The target is the large ribosomal RNA subunit accumulation protein YceD from Hylemonella gracilis.

Target sequence: MNAYHPRHLDVAAFAGAGAVLERDDAQADFERVLAETDGRGADRAVHWRAEGERQEDASGHARHWLHLRAETVLSLTCQRCLEPVDMPLAVERSFRFVSTEAQAEIEDEESQEDVLAISREFDLLALVEDELLMELPLAPTHENCPSQPSFTVADADFKEIAEDKPNPFAALAALRPGKGGKG

Starting minibinder: MIFLVFIFLRRIFRFYPRMSPRIRKKLEEKVEELIEKYPDDPEKLEAALRKLLRSVLKEIYRERGR

Predicted structure:
Amino acid sequence: MNAYHPRHLDVAAFAGAGAVLERDDAQADFERVLAETDGRGADRAVHWRAEGERQEDASGHARHWLHLRAETVLSLTCQRCLEPVDMPLAVERSFRFVSTEAQAEIEDEESQEDVLAISREFDLLALVEDELLMELPLAPTHENCPSQPSFTVADADFKEIAEDKPNPFAALAALRPGKGGKG
Amino acid sequence: MIFLVFIFLRRIFRFYPRMSPRIRKKLEEKVEELIEKYPDDPEKLEAALRKLLRSVLKEIYRERGR
């Protein structure tokens, strides 16, 4: 079934074995994702697949890979009418793991690849959740909004808020008194 | 442009529990720099912010991997 524990994954063993983990987990198991949906669709599936791969480079050094795919449909908030809208998400990314954190930092900066440090206790489910959050659409909207009364009120409030200029960095400015003070 | 930054900040808050104070400070300073760098180019700003968040995520994994 699963000889590998996705929250405590030995990445080198997983890649070395060419192993595969593929599961359907409920969106409710991903608390940060569920916060984006305000709890809607909590029982919808997140389908994900992780495949380990070991390669040898031209120098004979092992390269450890994790290939991740994840799919789900999130009930997000339409930025036009503020009613729910179903937005499909799909992730497909590969991560290369190297021996040390210092090496990972160097190689990540020098290549187009996503390079991480090897771990025996890697939290793959956190990676799935992080990658889904990274793929969230910037401004989800319906193609045709389902209600006009919410649209009218929401658009007026939305425009007023935007034109009223809440500083989206108010929290950052408050945490960073460098704008005139010493912290 | 303002909506882009607000949405990005909301997304960032989902990663804050995973960030050390060092990473949070670095991220916040870098976001301010990117907004100043791309005041009239929302496409470049979005791409830069996504790249920044990706880099921050990798730093999270590096710190936790120790």

All structures here are models, and every gain, loss or tie is a computed estimate, not a measurement. The 66-residue binder has three helices and docks mainly through the first and third. On helix 1, R11 hydrogen-bonds to the backbone of target L136 and P137, while F15 rests against target D130, L133 and M134. On helix 3, L53 meets target M134, and R54, K58 and R62 form salt bridges with acidic target residues. Each candidate is compared with the baseline, the best design so far. Swaps always name binder residues.

What follows from R14A/R50Q, in helices 1 and 3?

Prediction: The candidate is a better predicted binder and becomes the baseline. A14 gives up the arginine's salt bridge with target E36 but keeps its backbone hydrogen bond to target R32. Q50 only brushes target M134 and L138, without the old backbone hydrogen bonds. The binder shifts, and R62 gains a hydrogen bond to the backbone of target V115. Removing a positive charge near R32 may help, but neither swap is tested alone.

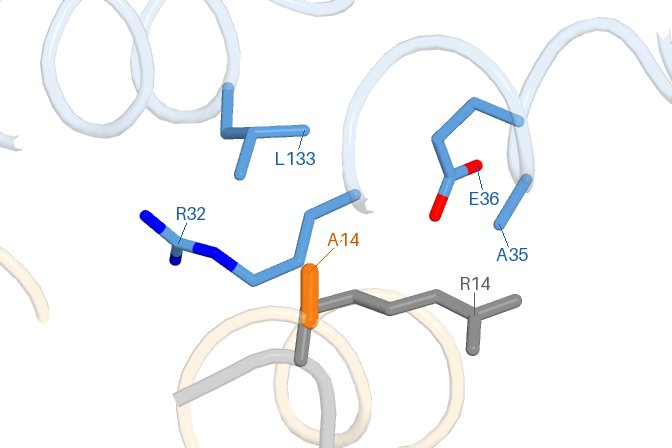
R14A beside target R32, A35, E36 and L133, with the old side chain gray, the new one orange and target residues blue. Each close-up shows one of several predicted models, with close polar atoms joined by dashes; the text goes by what most predictions agree on, which may be fewer bonds.

How does F3L/Q50V, in the opening loop and helix 3, compare?

Prediction: It is strongly disfavored by the calculation. L3 still meets target F158, V50 grazes only target M134, and R62 loses its contacts with target A104 and V115. Valine is short, nonpolar and poor at forming helices, which may matter, though the swaps cannot be separated here.

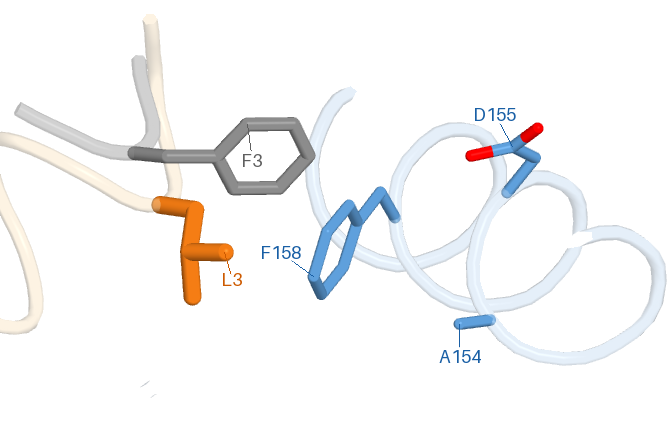
F3L with target A154, D155 and F158.

What about I7W/R11G, both in helix 1?

Prediction: This is a much poorer predicted binder. W7 retains contact with target L138, but G11 loses the arginine's hydrogen bonds to the backbone of target L136 and P137. Losing that anchor, with flexible glycine in a helix, is a plausible cause, although the bulky tryptophan may contribute.

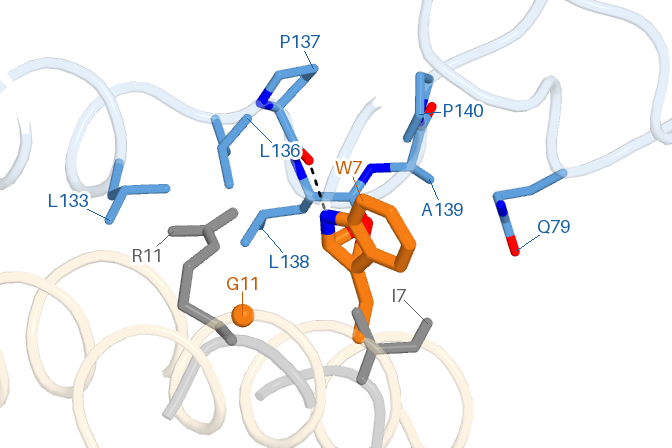
I7W/R11G with target Q79 and L136 through P140.

How does I7L fare on its own?

Prediction: The calculation favors it, and it joins the baseline. Isoleucine touched target L138, whereas leucine also reaches Q79 and A139. In the shifted pose, R11 gains a salt bridge with target E36, though K58 loses some packing. Leucine branches farther from the backbone, which apparently suits this loop surface.

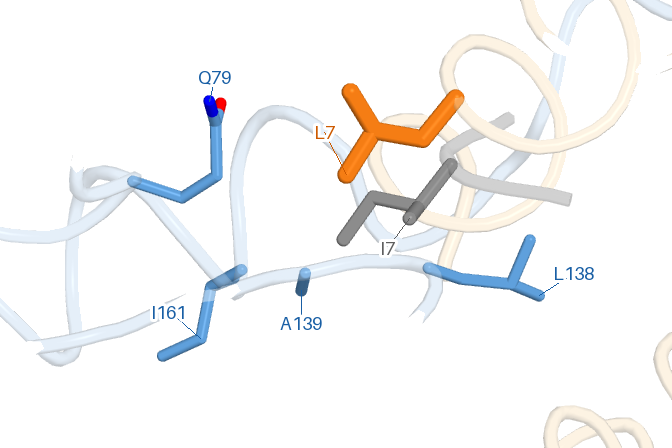
I7L with target Q79, L138, A139 and I161.

What is the effect of L27M/R54Q, in helices 2 and 3?

Prediction: The result is a far poorer predicted binder. Neither residue at 27 has a lasting target contact. R54, despite the nearby positive charge of target R93, lay against R93 and M134 and formed a salt bridge with E131. Neutral Q54 merely skims M134, and K58 and R62 lose their salt bridges with target D108. The missing arginine is the likelier cause.

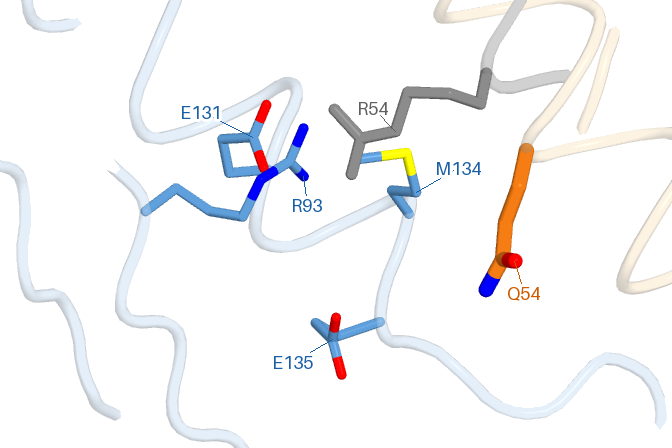
R54Q with target R93, E131, M134 and E135.

Where does E28I, in helix 2, leave the design?

Prediction: It is disfavored by the calculation. Glutamate hardly reached target L172, while isoleucine settles against L172, L175 and R176. However, the binder moves and R11 loses its salt bridge with target E36. New hydrophobic contact here seems not to repay the disturbance elsewhere.

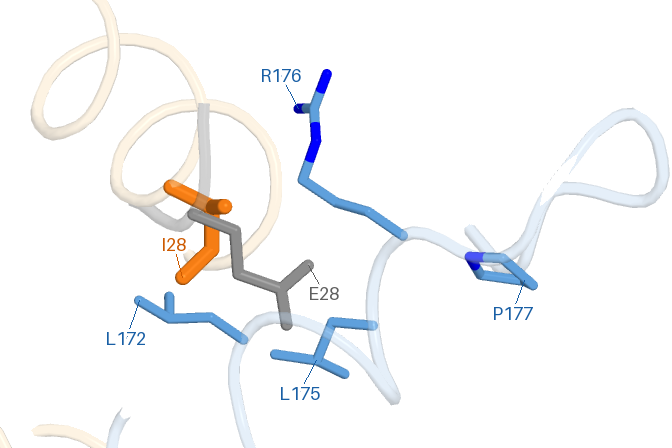
E28I with target L172, L175, R176 and P177.

How does L4I/R54I, in helices 1 and 3, turn out?

Prediction: The calculation strongly disfavors it. Position 4 touches target L138 either way, but I54 loses the salt bridge with target E131 and most of the arginine's packing. The link from K58 to target D108 breaks again. Polar and hydrophobic replacements have now both accompanied large losses, suggesting that position 54 needs length and positive charge.

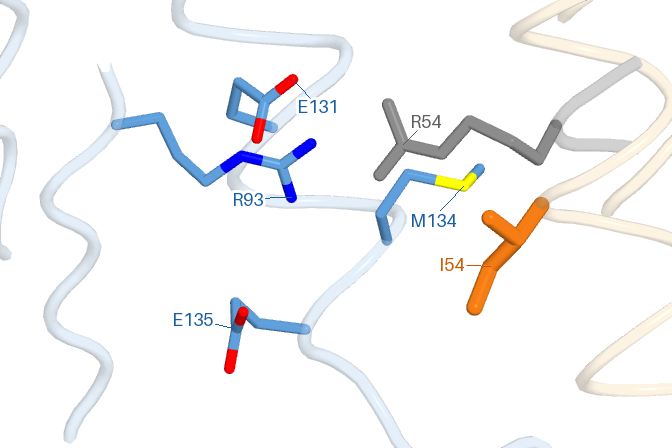
R54I with target R93, E131, M134 and E135.

What happens with L9Y/Y16W, both in helix 1?

Prediction: This candidate is a better predicted binder, and both swaps are carried forward. Position 9 has no stable target contact before or after, and W16 loses the tyrosine's faint touch on target R176. The pose changes, but the contacts do not explain the gain.

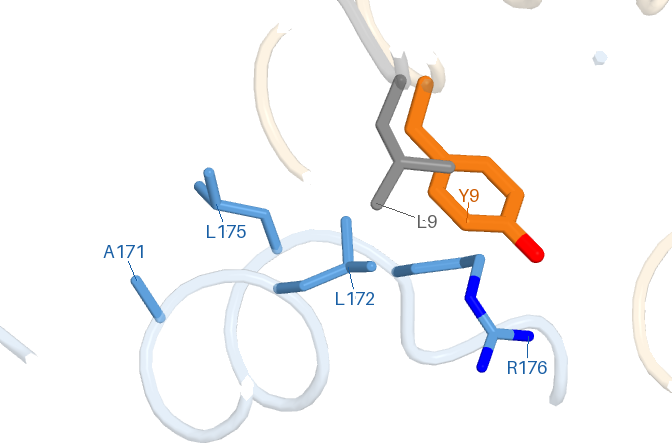
L9Y with target A171, L172, L175 and R176.

What does V31A/Y61R, in helices 2 and 3, do?

Prediction: Predicted binding is essentially unchanged, so the baseline stays. Position 31 remains off the interface. R61 keeps the contact with target L116, trades a hydrogen bond to D130 for salt bridges with D130 and E131, and bonds through its backbone to Q103. This acidic patch appears to accept either side chain.

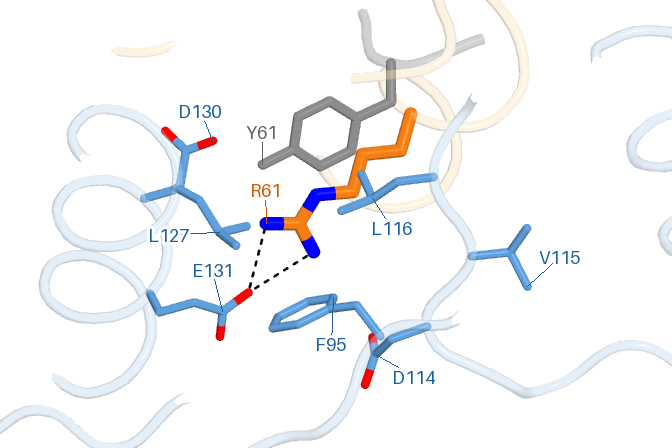
Y61R with target L116, L127, D130 and E131.

How does E28I fare on the present baseline?

Prediction: It is again a poorer predicted binder. E28 has no persistent target contact here, and I28 just grazes target R176. The shifted binder gains some packing elsewhere but loses the hydrogen bond that Q50 now makes to the backbone of target L136. Both times, isoleucine comes with the loss of a polar contact at another position.

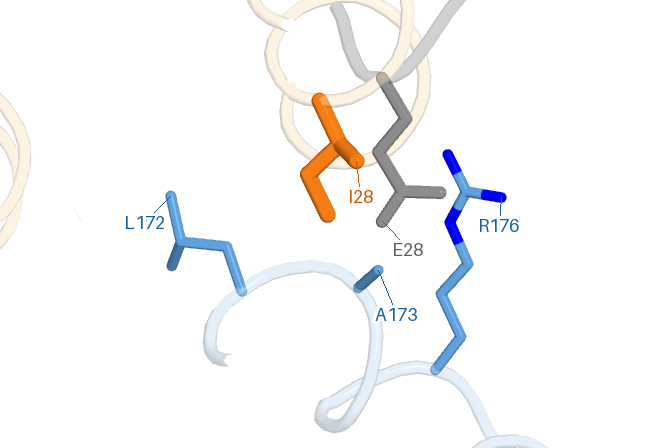
E28I with target L172, A173 and R176.

And E28A, at the same position?

Prediction: The calculation rates it about level with the baseline, which stands. Neither side chain holds on to the target. Since the charge can go at little cost, the earlier losses probably reflect isoleucine's bulk or branching.

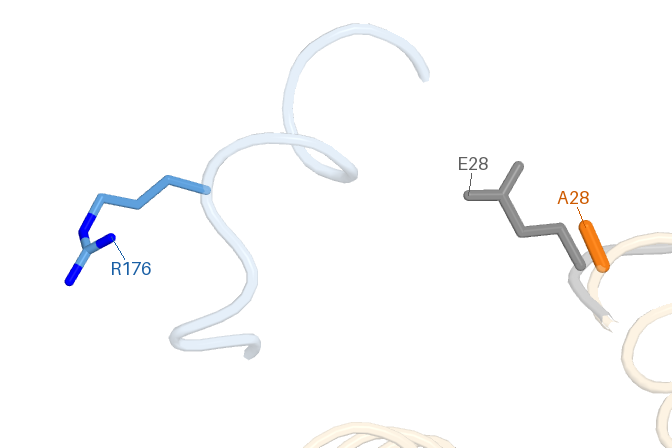
E28A with target R176.

What comes of F3L/F6Y, in the opening loop and helix 1?

Prediction: It is neither favored nor disfavored, and is not kept. F3 has no regular partner in this baseline, and L3 brushes target D157. Position 6 moves from target L175 to I161. The tolerance of F3L points toward Q50V as the source of the earlier large loss, although the baseline has since changed.

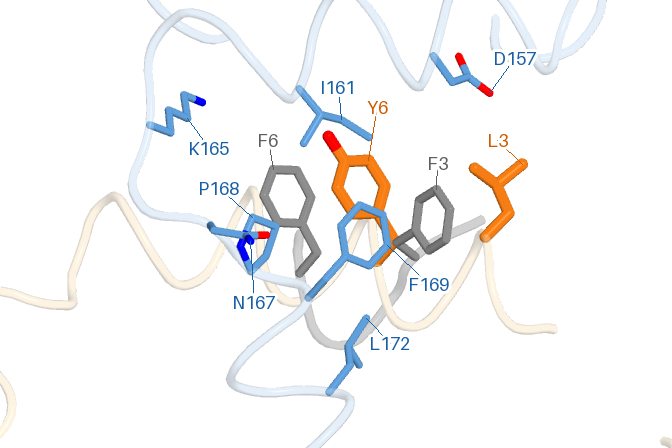
F3L/F6Y with target D157, I161, P168 and F169.

How does E43V/R62K, both in helix 3, compare?

Prediction: This is a comparable predicted binder, leaving the baseline in place. Position 43 stays clear of the target. R62 by now only skims target Q103 and D108, while K62 keeps the positive charge and hydrogen-bonds to the backbone of target I106, with no evident net benefit.

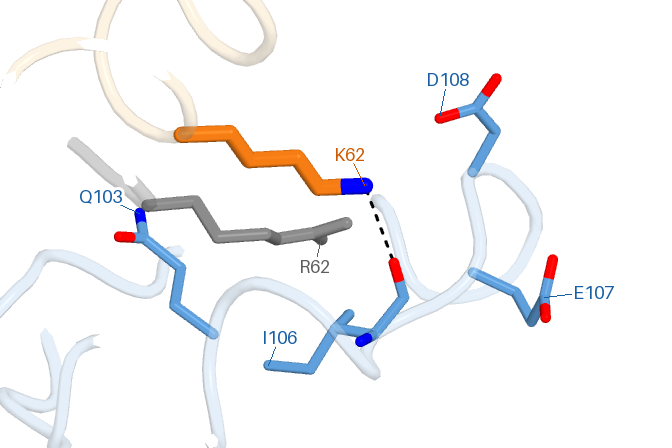
R62K with target Q103, I106, E107 and D108.

What is the effect of I35Y, in helix 2?

Prediction: The calculation sees little difference, and the swap is not adopted. Tyrosine reaches target L175, which isoleucine did not, and Y9 picks up target F169. Extra packing toward the target's C-terminus seems to count for little.

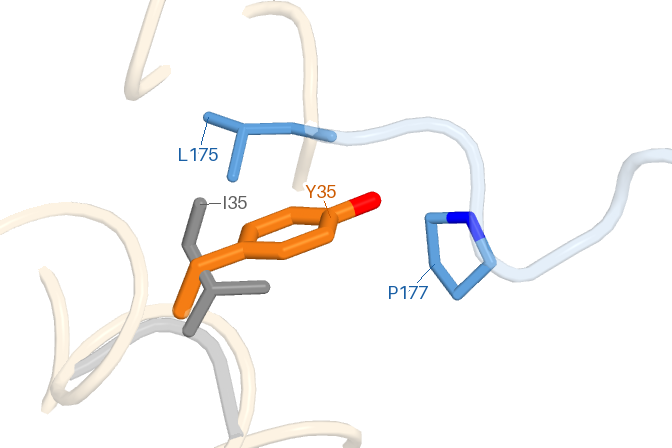
I35Y with target L175 and P177, the old binder overlaid on the new pose.

What follows from L53W/L57F, both in helix 3?

Prediction: The pair is heavily disfavored by the calculation. Both leucines lay against target M134. W53 still does, but F57 leaves it for L127 and E131 while keeping D130. On helix 1, L7, R11 and A14 lose packing with target Q79, E36 and R32, respectively. The larger rings may crowd this surface and push the binder out of position.

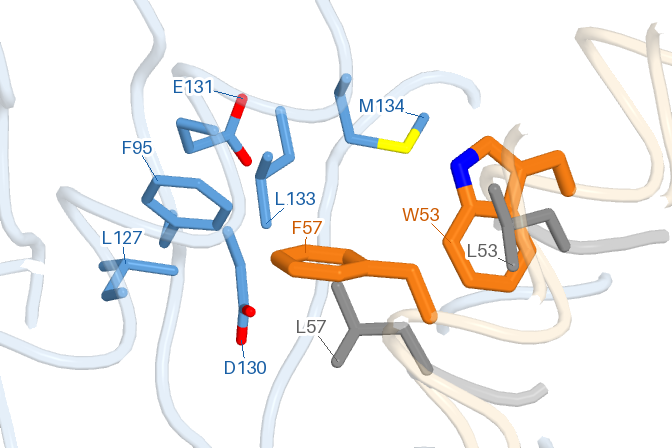
L53W/L57F with target L127, D130, E131 and M134.

How does F6Y fare alone?

Prediction: It is about as good a predicted binder as the baseline, which is retained. Phenylalanine touched target L175, whereas tyrosine finds no consistent partner, so that contact looks dispensable.

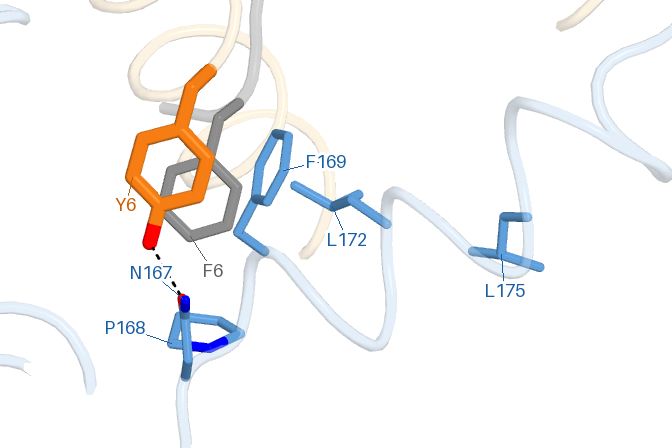
F6Y with target P168, F169, L172 and L175.

What about R18M/Q50Y, in helices 1 and 3?

Prediction: The candidate is a much poorer predicted binder. M18 escapes the like charge of target R32 but forfeits the salt bridge with D130. Y50 exchanges the backbone hydrogen bond to target L136 and contact with L138 for a hydrogen bond to E135 and contact with M134. L7, F8 and R11 also lose packing. Either swap could be responsible.

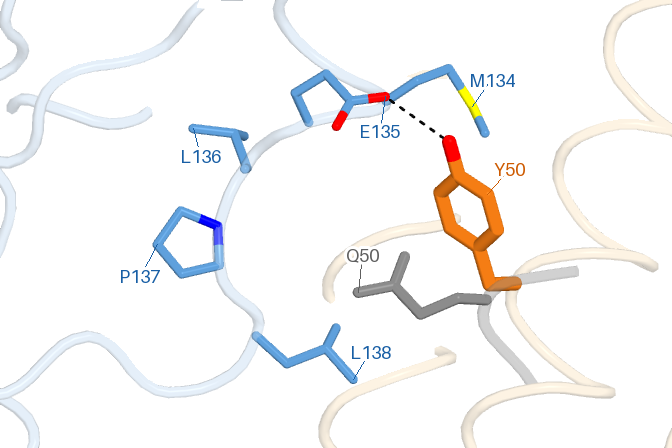
Q50Y with target M134 through L138.

The best design overall carries I7L/L9Y/R14A/Y16W/R50Q. It is a far better predicted binder than the start, with a confidently modelled interface.

Final sequence: MIFLVFLFYRRIFAFWPRMSPRIRKKLEEKVEELIEKYPDDPEKLEAALQKLLRSVLKEIYRERGR

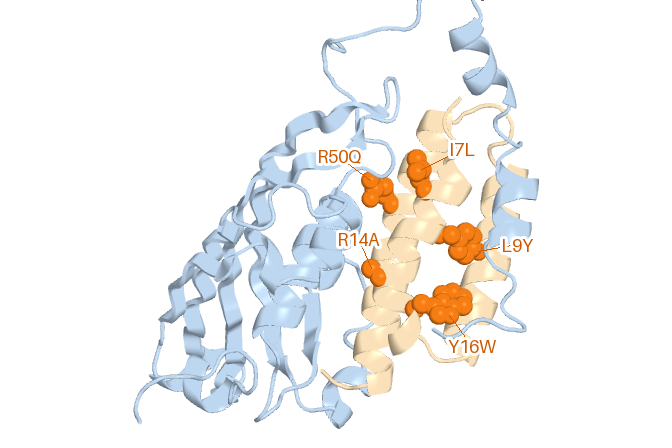
The final complex, with the target pale blue, the binder pale orange and side chains that differ from the start shown as orange spheres.

The predictions favor a binder whose first and third helices grip the target's D130–M134 helix segment and the L136–A139 loop. At the loop, they favor leucine at binder position 7, arginine at 11 to bond with the backbone and target E36, and glutamine at 50. Around target M134, the best design uses F15 and moderately sized leucines at 53 and 57. Long, positive R18 and R54 pair with target D130 and E131, while position 61 accepts tyrosine or arginine. Alanine suffices at 14, and Y9 and W16 are favored together for unclear reasons.

The calculations argue against isoleucine at 28, and extra contacts near target L175 bring no clear gain. They also caution against glycine at 11, neutral residues at 18 or 54, valine or tyrosine at 50, and large aromatics at 7, 53 and 57, though each of these is seen only alongside another swap.